# Fitting a nanobody to a Rhizobium DUF768 protein

An aspartate sits on a loop of our target, a DUF768 domain-containing protein from Rhizobium, offering a negative charge beside a largely nonpolar helical surface. Here we mutate a nanobody directed at that site. All structures and binding effects below are model predictions, not experimental results.

Target: MSLNLLNLPELSERHIEMLAKVIADWCGANAIDADGDCAQAAYAAAVDLLSANIDLSACQLRQALDLRMAENKREEPSS

Starting nanobody: QVQLVETGGGLVQPGGSLRLSCTASGFIFIIYNMNWVRQAPGKGLEWLSRIRPGTGKTKYADSVKGRFTISRDNAKNTLYLQMNSLQPDDTAVYFCARDSYPVGVDDYEFASWGQGTQVTVSS

Predicted complex (target, then binder):
């Protein structure tokens, strides 16, 4: 079941630009392959966070994403 | 797997119009600038247009400015090129191309593109 991350009716061009910058900066800062599964998970998390609070600033969204992704890493099996 | 698939090419008479589509998969569409490029028979690649994901800010090569319009639908992971006032020298294979790097690195280095779609402008 695929998550449709950009069909939320209240996402504006400004919010899409904010998401793009936050995700791109997050990938760069964490040395994450932007084409890999971890980046896809970060994108889904960022959309979820913004959908829960549409008034977040870019800085607030980035901080929330950092926390969410750190939490997700602890919950994933390691090999 | 990064995939870009162009469609919408075909045969058109001079002065006609075509709309090209490019469906993207295997990467986060909204973190990359997207581009259209073309290659006429026996010639090199010519960059045509670029579009940013958020503001929709666009750039055009002088050869197509005013006639071609780039757009994107981020919800559908699709890039478009509306081509109007087509002339025989627009005959080429048209490719959509993704920048090598996410937004925040402004260069025209392309790491991925599709198989292309043929546009032929002839009487």
């Amino acid at each position: 079941m695929s998550l449709n991350l950009l069909n939320l009716p209240e996402l504006s061009e400004r919010h899409i630009e904010m998401l793009a910058k936050v995700i791109a900066d997050w990938c760069g800062a964490n040395a994450i392959d932007a084409d890999g599964d971890c980046a896809q998970a970060a994108y889904a998390a960022a959309v979820d966070l913004l959908s829960a609070n549409i008034d977040l600033s870019a800085c607030q969204l980035r901080q929330a994403l950092d926390l969410r992704m750190a939490e997700n890493k602890r919950e994933e099996p390691s090999s | 797997q990064v995939q870009l698939v162009e469609t919408g090419g075909g045969l058109v008479q001079p002065g006609g119009s075509l709309r090209l589509s490019c469906t993207a998969s295997g990467f986060i569409f909204i973190i990359y600038n997207m581009n259209w490029v073309r290659q006429a028979p026996g010639k090199g690649l010519e960059w045509l247009s670029r579009i940013r994901p958020g503001t929709g800010k666009t750039k055009y090569a002088d050869s197509v400015k005013g006639r071609f319009t780039i757009s994107r639908d981020n919800a559908k992971n699709t890039l478009y090129l509306q081509m109007n006032s087509l002339q025989p020298d627009d005959t080429a294979v048209y490719f959509c191309a993704r920048d090598s790097y996410p937004v925040g690195v402004d260069d025209y280095e392309f790491a991925s593109w599709g198989q292309g779609t043929q546009v032929t402008v002839s009487s």

Numbering runs sequentially along each chain, without an antibody scheme.

The aspartate is target D35, which takes a hydrogen bond from binder Y32 and forms a salt bridge with binder R98. In the nanobody's first binding loop, CDR1, I28, I30 and I31 cover target L19, A20, I23, A39, Q40 and Y43. T55 in CDR2 rests against target E17, while P102 and V103 in CDR3 meet target A24 and A20.

## I to L at position 31, G to S at position 104

With leucine in CDR1 and serine in CDR3, the modelled interface improves. L31 lies against target A20 and I23 as isoleucine did, but branches farther from the backbone. S104 grazes target A24 and D25, where glycine had no steady contact. Binder G54 and T55 also gain backbone hydrogen bonds to target E17. Either mutation could be responsible, and both carry forward.

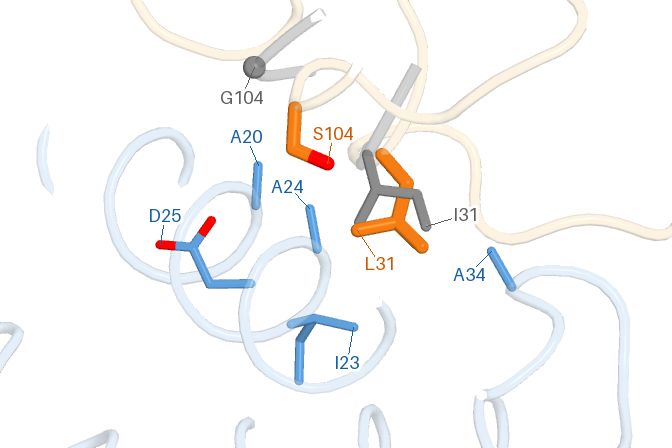
I to L at position 31 and G to S at position 104, with old side chains gray, new ones orange, and target A20, I23, A24 and D25 blue. Each close-up shows one of several predicted models, with close polar atoms joined by dashes; only those that persist from model to model count as bonds in the text.

## Y to K at position 32, P to M at position 102

Lysine at 32 and methionine at 102 make the modelled interface deteriorate sharply, leaving no reliable placement for the nanobody. Lysine could in principle pair with target D35, but may not reproduce tyrosine's hydrogen-bond geometry. Methionine removes a rigid proline from beside target A24. Neither is kept.

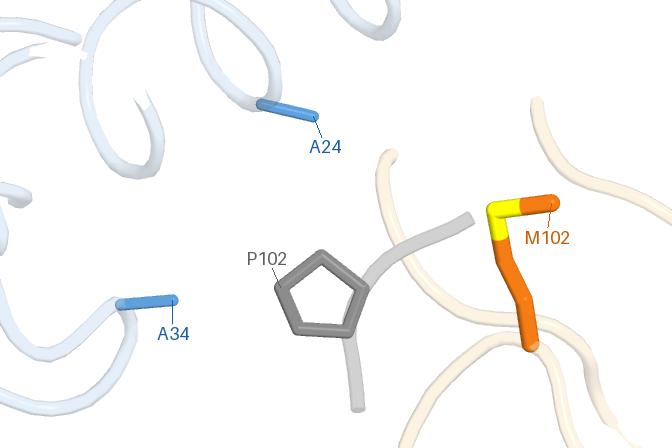
P to M at position 102, overlaid on the earlier pose near target A24 and A34.

## P to Q at position 53

The modelled interface deteriorates greatly with glutamine in this CDR2 position, and the pose becomes uncertain. P53 only brushes target I16, E17 and A20, so its value may lie in restricting the loop's shape.

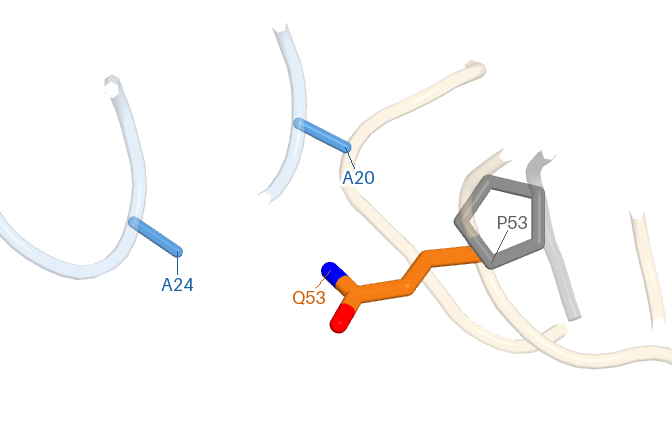
P to Q at position 53, overlaid on the earlier pose near target A20 and A24.

## F to E at position 27

Put glutamate at this CDR1 position and the modelled interface deteriorates severely, with no dependable pose. F27 lightly touches target D35 and Q40. A negative charge so near the aspartate is plausibly repelled.

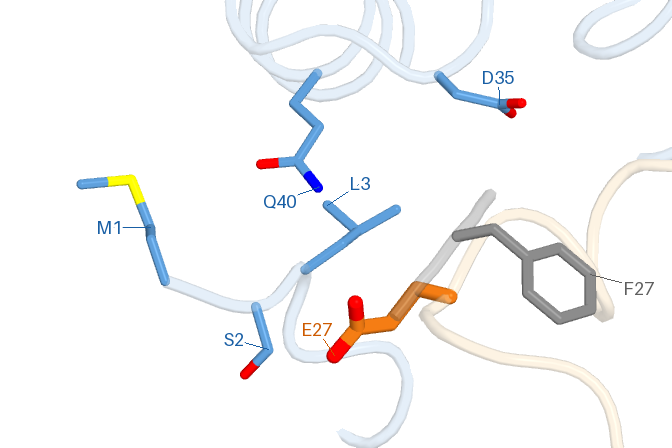
F to E at position 27, with target L3, D35 and Q40.

## Y to F at position 32, G to L at position 54

Phenylalanine at 32 plus leucine at 54 brings a large deterioration, and the model cannot settle on a complex. Phenylalanine lacks the hydroxyl that tyrosine can offer target D35. Leucine may crowd the spot where G54's backbone bonds to target E17. The two effects cannot be separated here.

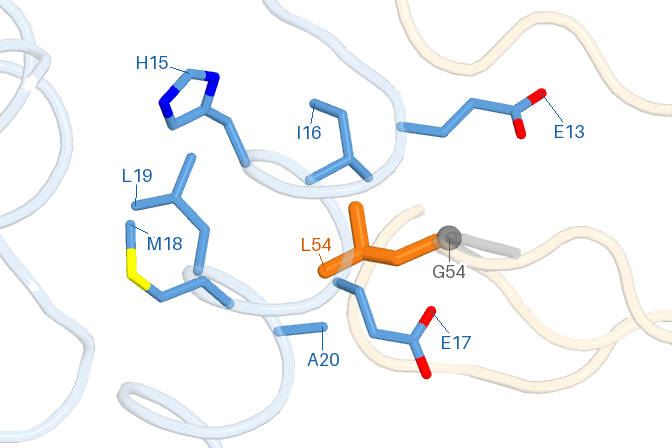
G to L at position 54, overlaid on the earlier pose near target E13, I16 and E17.

## I to K at position 28, L to I at position 31

When lysine enters at 28 and isoleucine returns at 31, the modelled interface deteriorates badly and loses its defined pose. I28 normally nestles against target A39, Q40 and Y43, where burying a charge is probably costly. Undoing the leucine over target A20 and I23 may contribute.

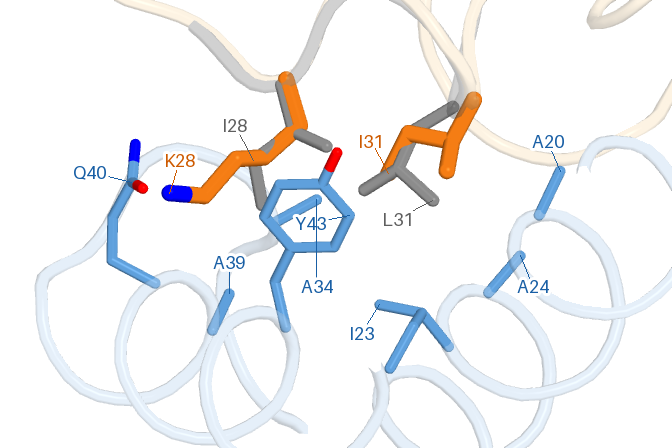
I to K at position 28 and L to I at position 31, overlaid on the earlier pose near target A20, I23, Q40 and Y43.

## T to Y at position 55

Tyrosine at this CDR2 position improves the modelled interface. Threonine leaned on target E17 and bonded to it through the backbone, whereas tyrosine merely skims target E13. Meanwhile, binder P53 settles against target A20, so the benefit may come from reseating the loop. Y55 joins L31 and S104 in the best design so far.

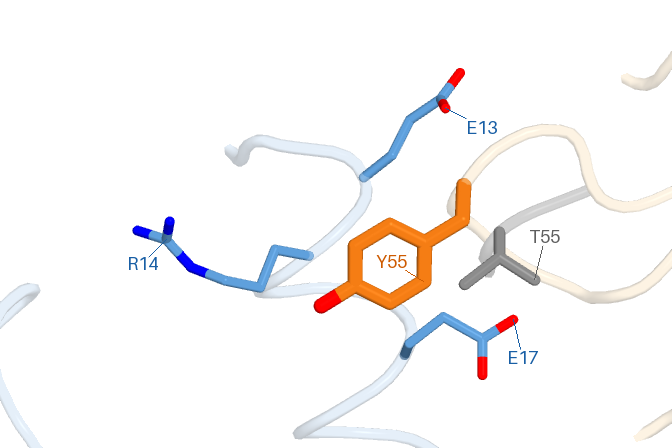
T to Y at position 55, with target E13, R14 and E17.

## I to M at position 30

With methionine at 30, the modelled interface deteriorates steeply and no trustworthy pose emerges. I30 fits against target I16, L19 and Y43. Both side chains are hydrophobic, which suggests that this patch prefers a compact, branched shape to a long, flexible one.

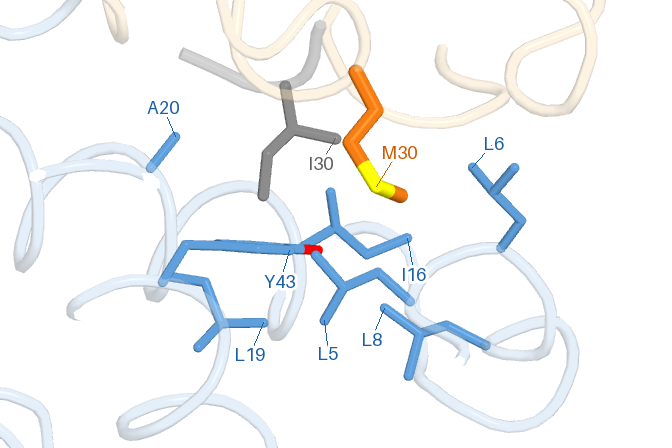
I to M at position 30, with target I16, L19 and Y43.

## R to H at position 52, G to Y at position 56

Histidine and tyrosine in CDR2 cause the modelled interface to deteriorate. In the best design so far, R52 lies along target E17 and forms a salt bridge with it. The shorter, mostly neutral histidine makes a hydrogen bond instead. Y56 presses on target E13, which glycine only grazed, but binder P53 loses its packing against target A20. The added contact apparently fails to offset the losses.

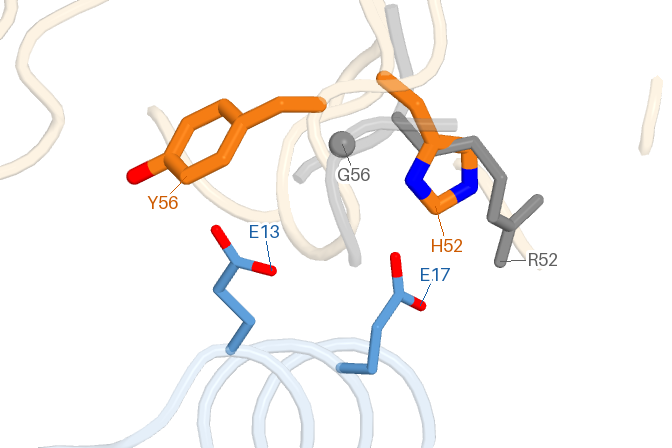
R to H at position 52 and G to Y at position 56, with target E13 and E17.

## Y to T at position 55, P to F at position 102

Threonine returns at 55, phenylalanine enters at 102, and the modelled interface deteriorates heavily, its pose unresolved. P102 sits lightly by target A24 and A34, where an aromatic ring may not fit. The reversion also undoes an earlier gain, so phenylalanine cannot take all the blame.

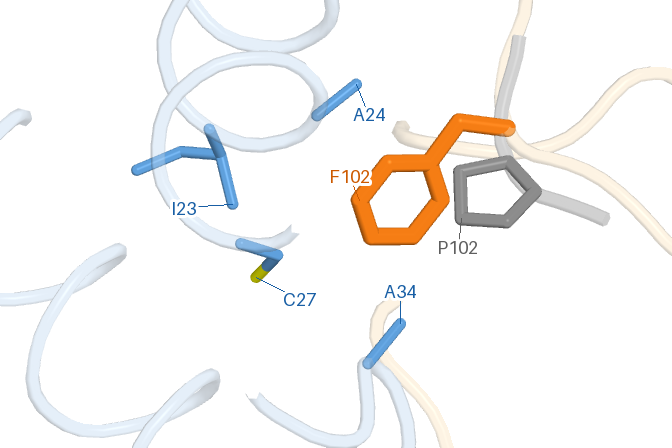
P to F at position 102, with target I23, A24 and A34.

## G to L at position 54, Y to F at position 55

The modelled interface deteriorates sharply with leucine and phenylalanine side by side, and no clear pose remains. Position 55 loses only a hydroxyl near target E13, while position 54 gains bulk at the backbone bond to target E17. Both L54 variants fare badly, hinting that glycine matters, though neither isolates it.

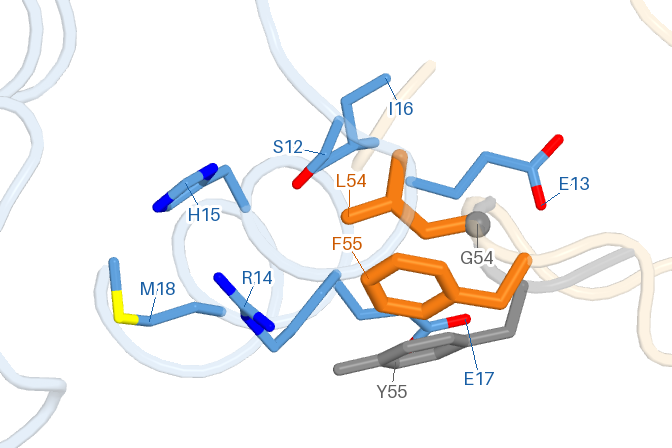
G to L at position 54 and Y to F at position 55, overlaid on the earlier pose near target E13, I16 and E17.

## R to N at position 52, Y to T at position 55

Pairing asparagine at 52 with threonine at 55 produces a large deterioration and an unreliable modelled complex. Short, neutral asparagine cannot replace arginine's salt bridge to target E17. Giving up Y55 probably adds to the cost.

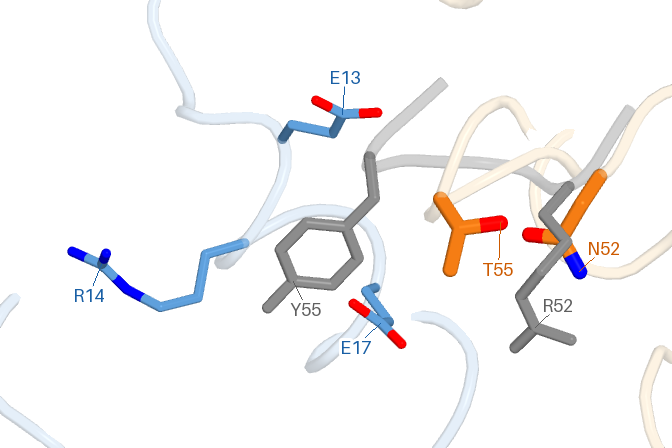
R to N at position 52 and Y to T at position 55, with target E13, R14 and E17.

## L to W at position 31

Tryptophan at 31 makes the modelled interface deteriorate greatly, with no convincing pose. Leucine and isoleucine both fit against target A20 and I23, but the double ring is probably too large.

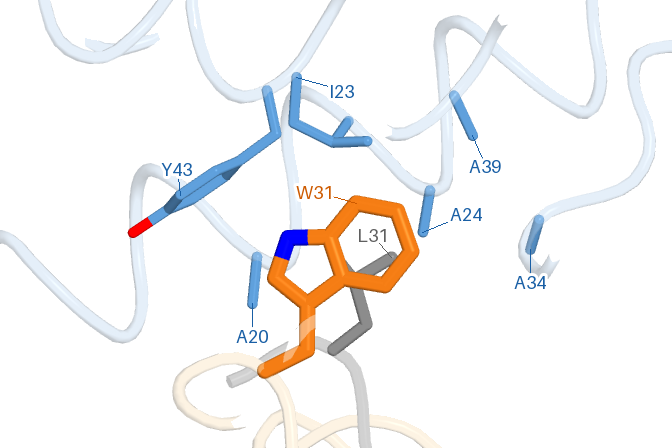
L to W at position 31, with target A20, I23 and Y43.

## Y to R at position 55

Arginine at 55 leaves the modelled interface essentially unchanged. Like tyrosine, it just brushes target E13, and no salt bridge forms despite the opposite charges. Y55 stays in the best design so far.

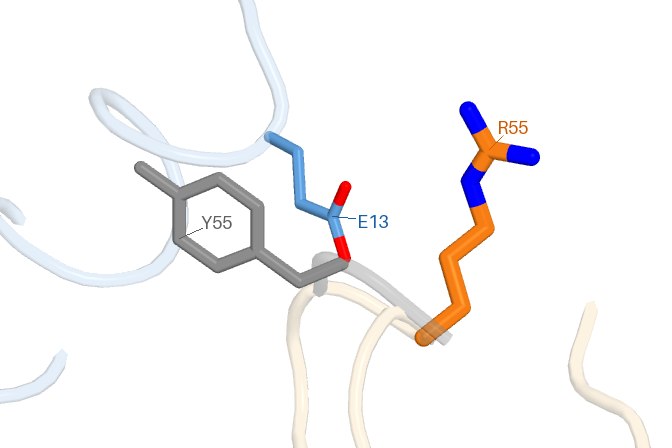
Y to R at position 55 near target E13, with the earlier binder overlaid on the new pose.

## F to I at position 27, I to F at position 28

Swap these CDR1 neighbours and the modelled interface deteriorates severely, leaving the pose in doubt. F27 skims target L3, D35 and Q40, whereas I28 sits firmly against target L3, A39, Q40 and Y43. A ring may overfill that closer contact, although either mutation could be at fault.

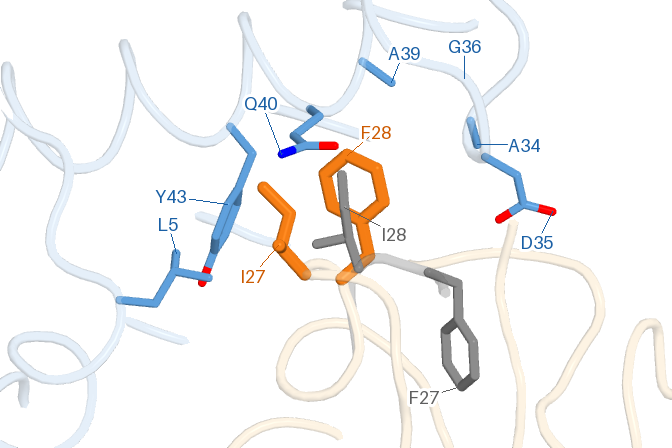
F to I at position 27 and I to F at position 28, with target D35, A39, Q40 and Y43.

## R to W at position 52

With tryptophan at 52, the modelled interface deteriorates. The ring finds no lasting contact to replace arginine's packing and salt bridge with target E17, and binder V103 loses its hold on target A20. Together with the histidine and asparagine variants, this suggests that a long, positive side chain suits the position.

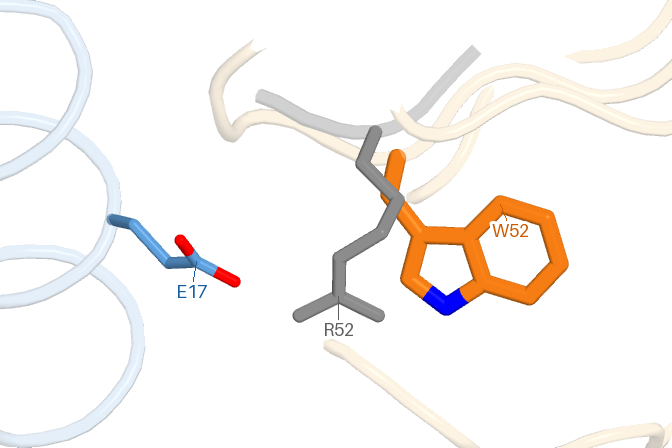
R to W at position 52, with target E17.

## F to T at position 27, Y to G at position 55

Trading two aromatic residues for threonine and glycine improves the modelled interface greatly. T27 still grazes target D35 and Q40 but no longer target L3, and G55 gives up the light touch on target E13. These contacts do not explain the gain. Less bulk may let the loops seat better, but neither mutation is tested alone. Both carry forward.

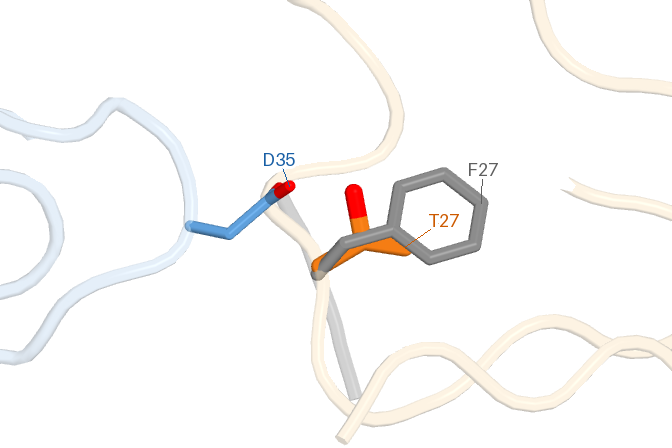
F to T at position 27, with target D35.

## I to W at position 28, G to K at position 56

The modelled interface deteriorates sharply with tryptophan at 28 and lysine at 56. W28 keeps contact with target Q40 and Y43 and adds a backbone hydrogen bond to target D35, but loses target A39. K56 rests against target E13, replacing glycine's backbone hydrogen bond to it. The larger side chains may spoil a close fit, and neither is kept.

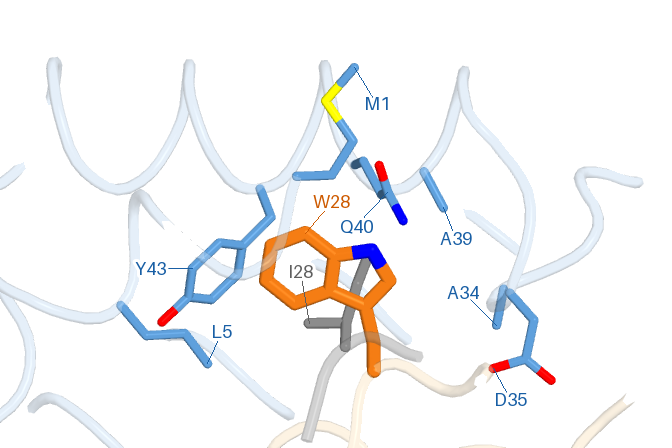
I to W at position 28, with target D35, A39, Q40 and Y43.

## The resulting design

The best design overall ranks far above the start and has a confidently predicted interface. It carries F to T at position 27, I to L at position 31, T to G at position 55 and G to S at position 104.

Final nanobody: QVQLVETGGGLVQPGGSLRLSCTASGTIFILYNMNWVRQAPGKGLEWLSRIRPGGGKTKYADSVKGRFTISRDNAKNTLYLQMNSLQPDDTAVYFCARDSYPVSVDDYEFASWGQGTQVTVSS

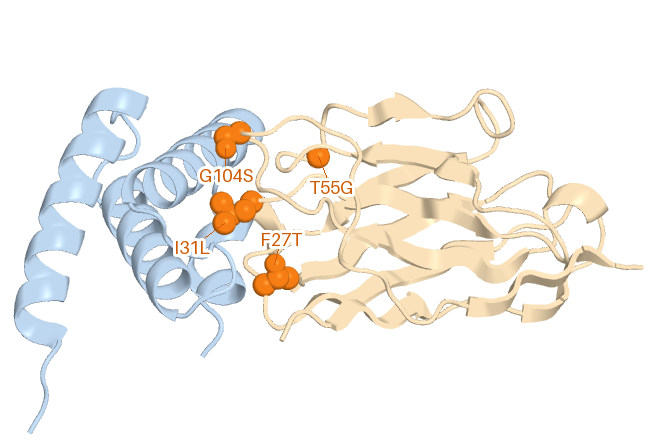
The final complex, with the target pale blue, the binder pale orange and side chains that differ from the start as orange spheres.

## What this target wants

The predictions favor medium-sized, branched hydrophobic residues in CDR1: I28 against target A39, Q40 and Y43, I30 against target I16, L19 and Y43, and L31 against target A20 and I23. Binder P53, P102 and V103 extend this packing over target A20, A24 and A34, while A75 in the nanobody's framework meets target P9.

Around that patch, they favor well-placed partners for the acidic residues: binder Y32 and R98 for target D35, and binder R52 for target E17. The backbones of binder G54 and G56 bond to target E17 and E13, respectively. Binder positions 27 and 55 contribute little direct contact and do best here as a small pair, threonine and glycine.

Single mutations argue against glutamate at binder position 27, methionine at 30, tryptophan at 31 or 52, and glutamine at 53. Paired mutations suggest, less firmly, keeping Y32 and avoiding charge or rings at 28 and extra bulk at 54, 56 and 102.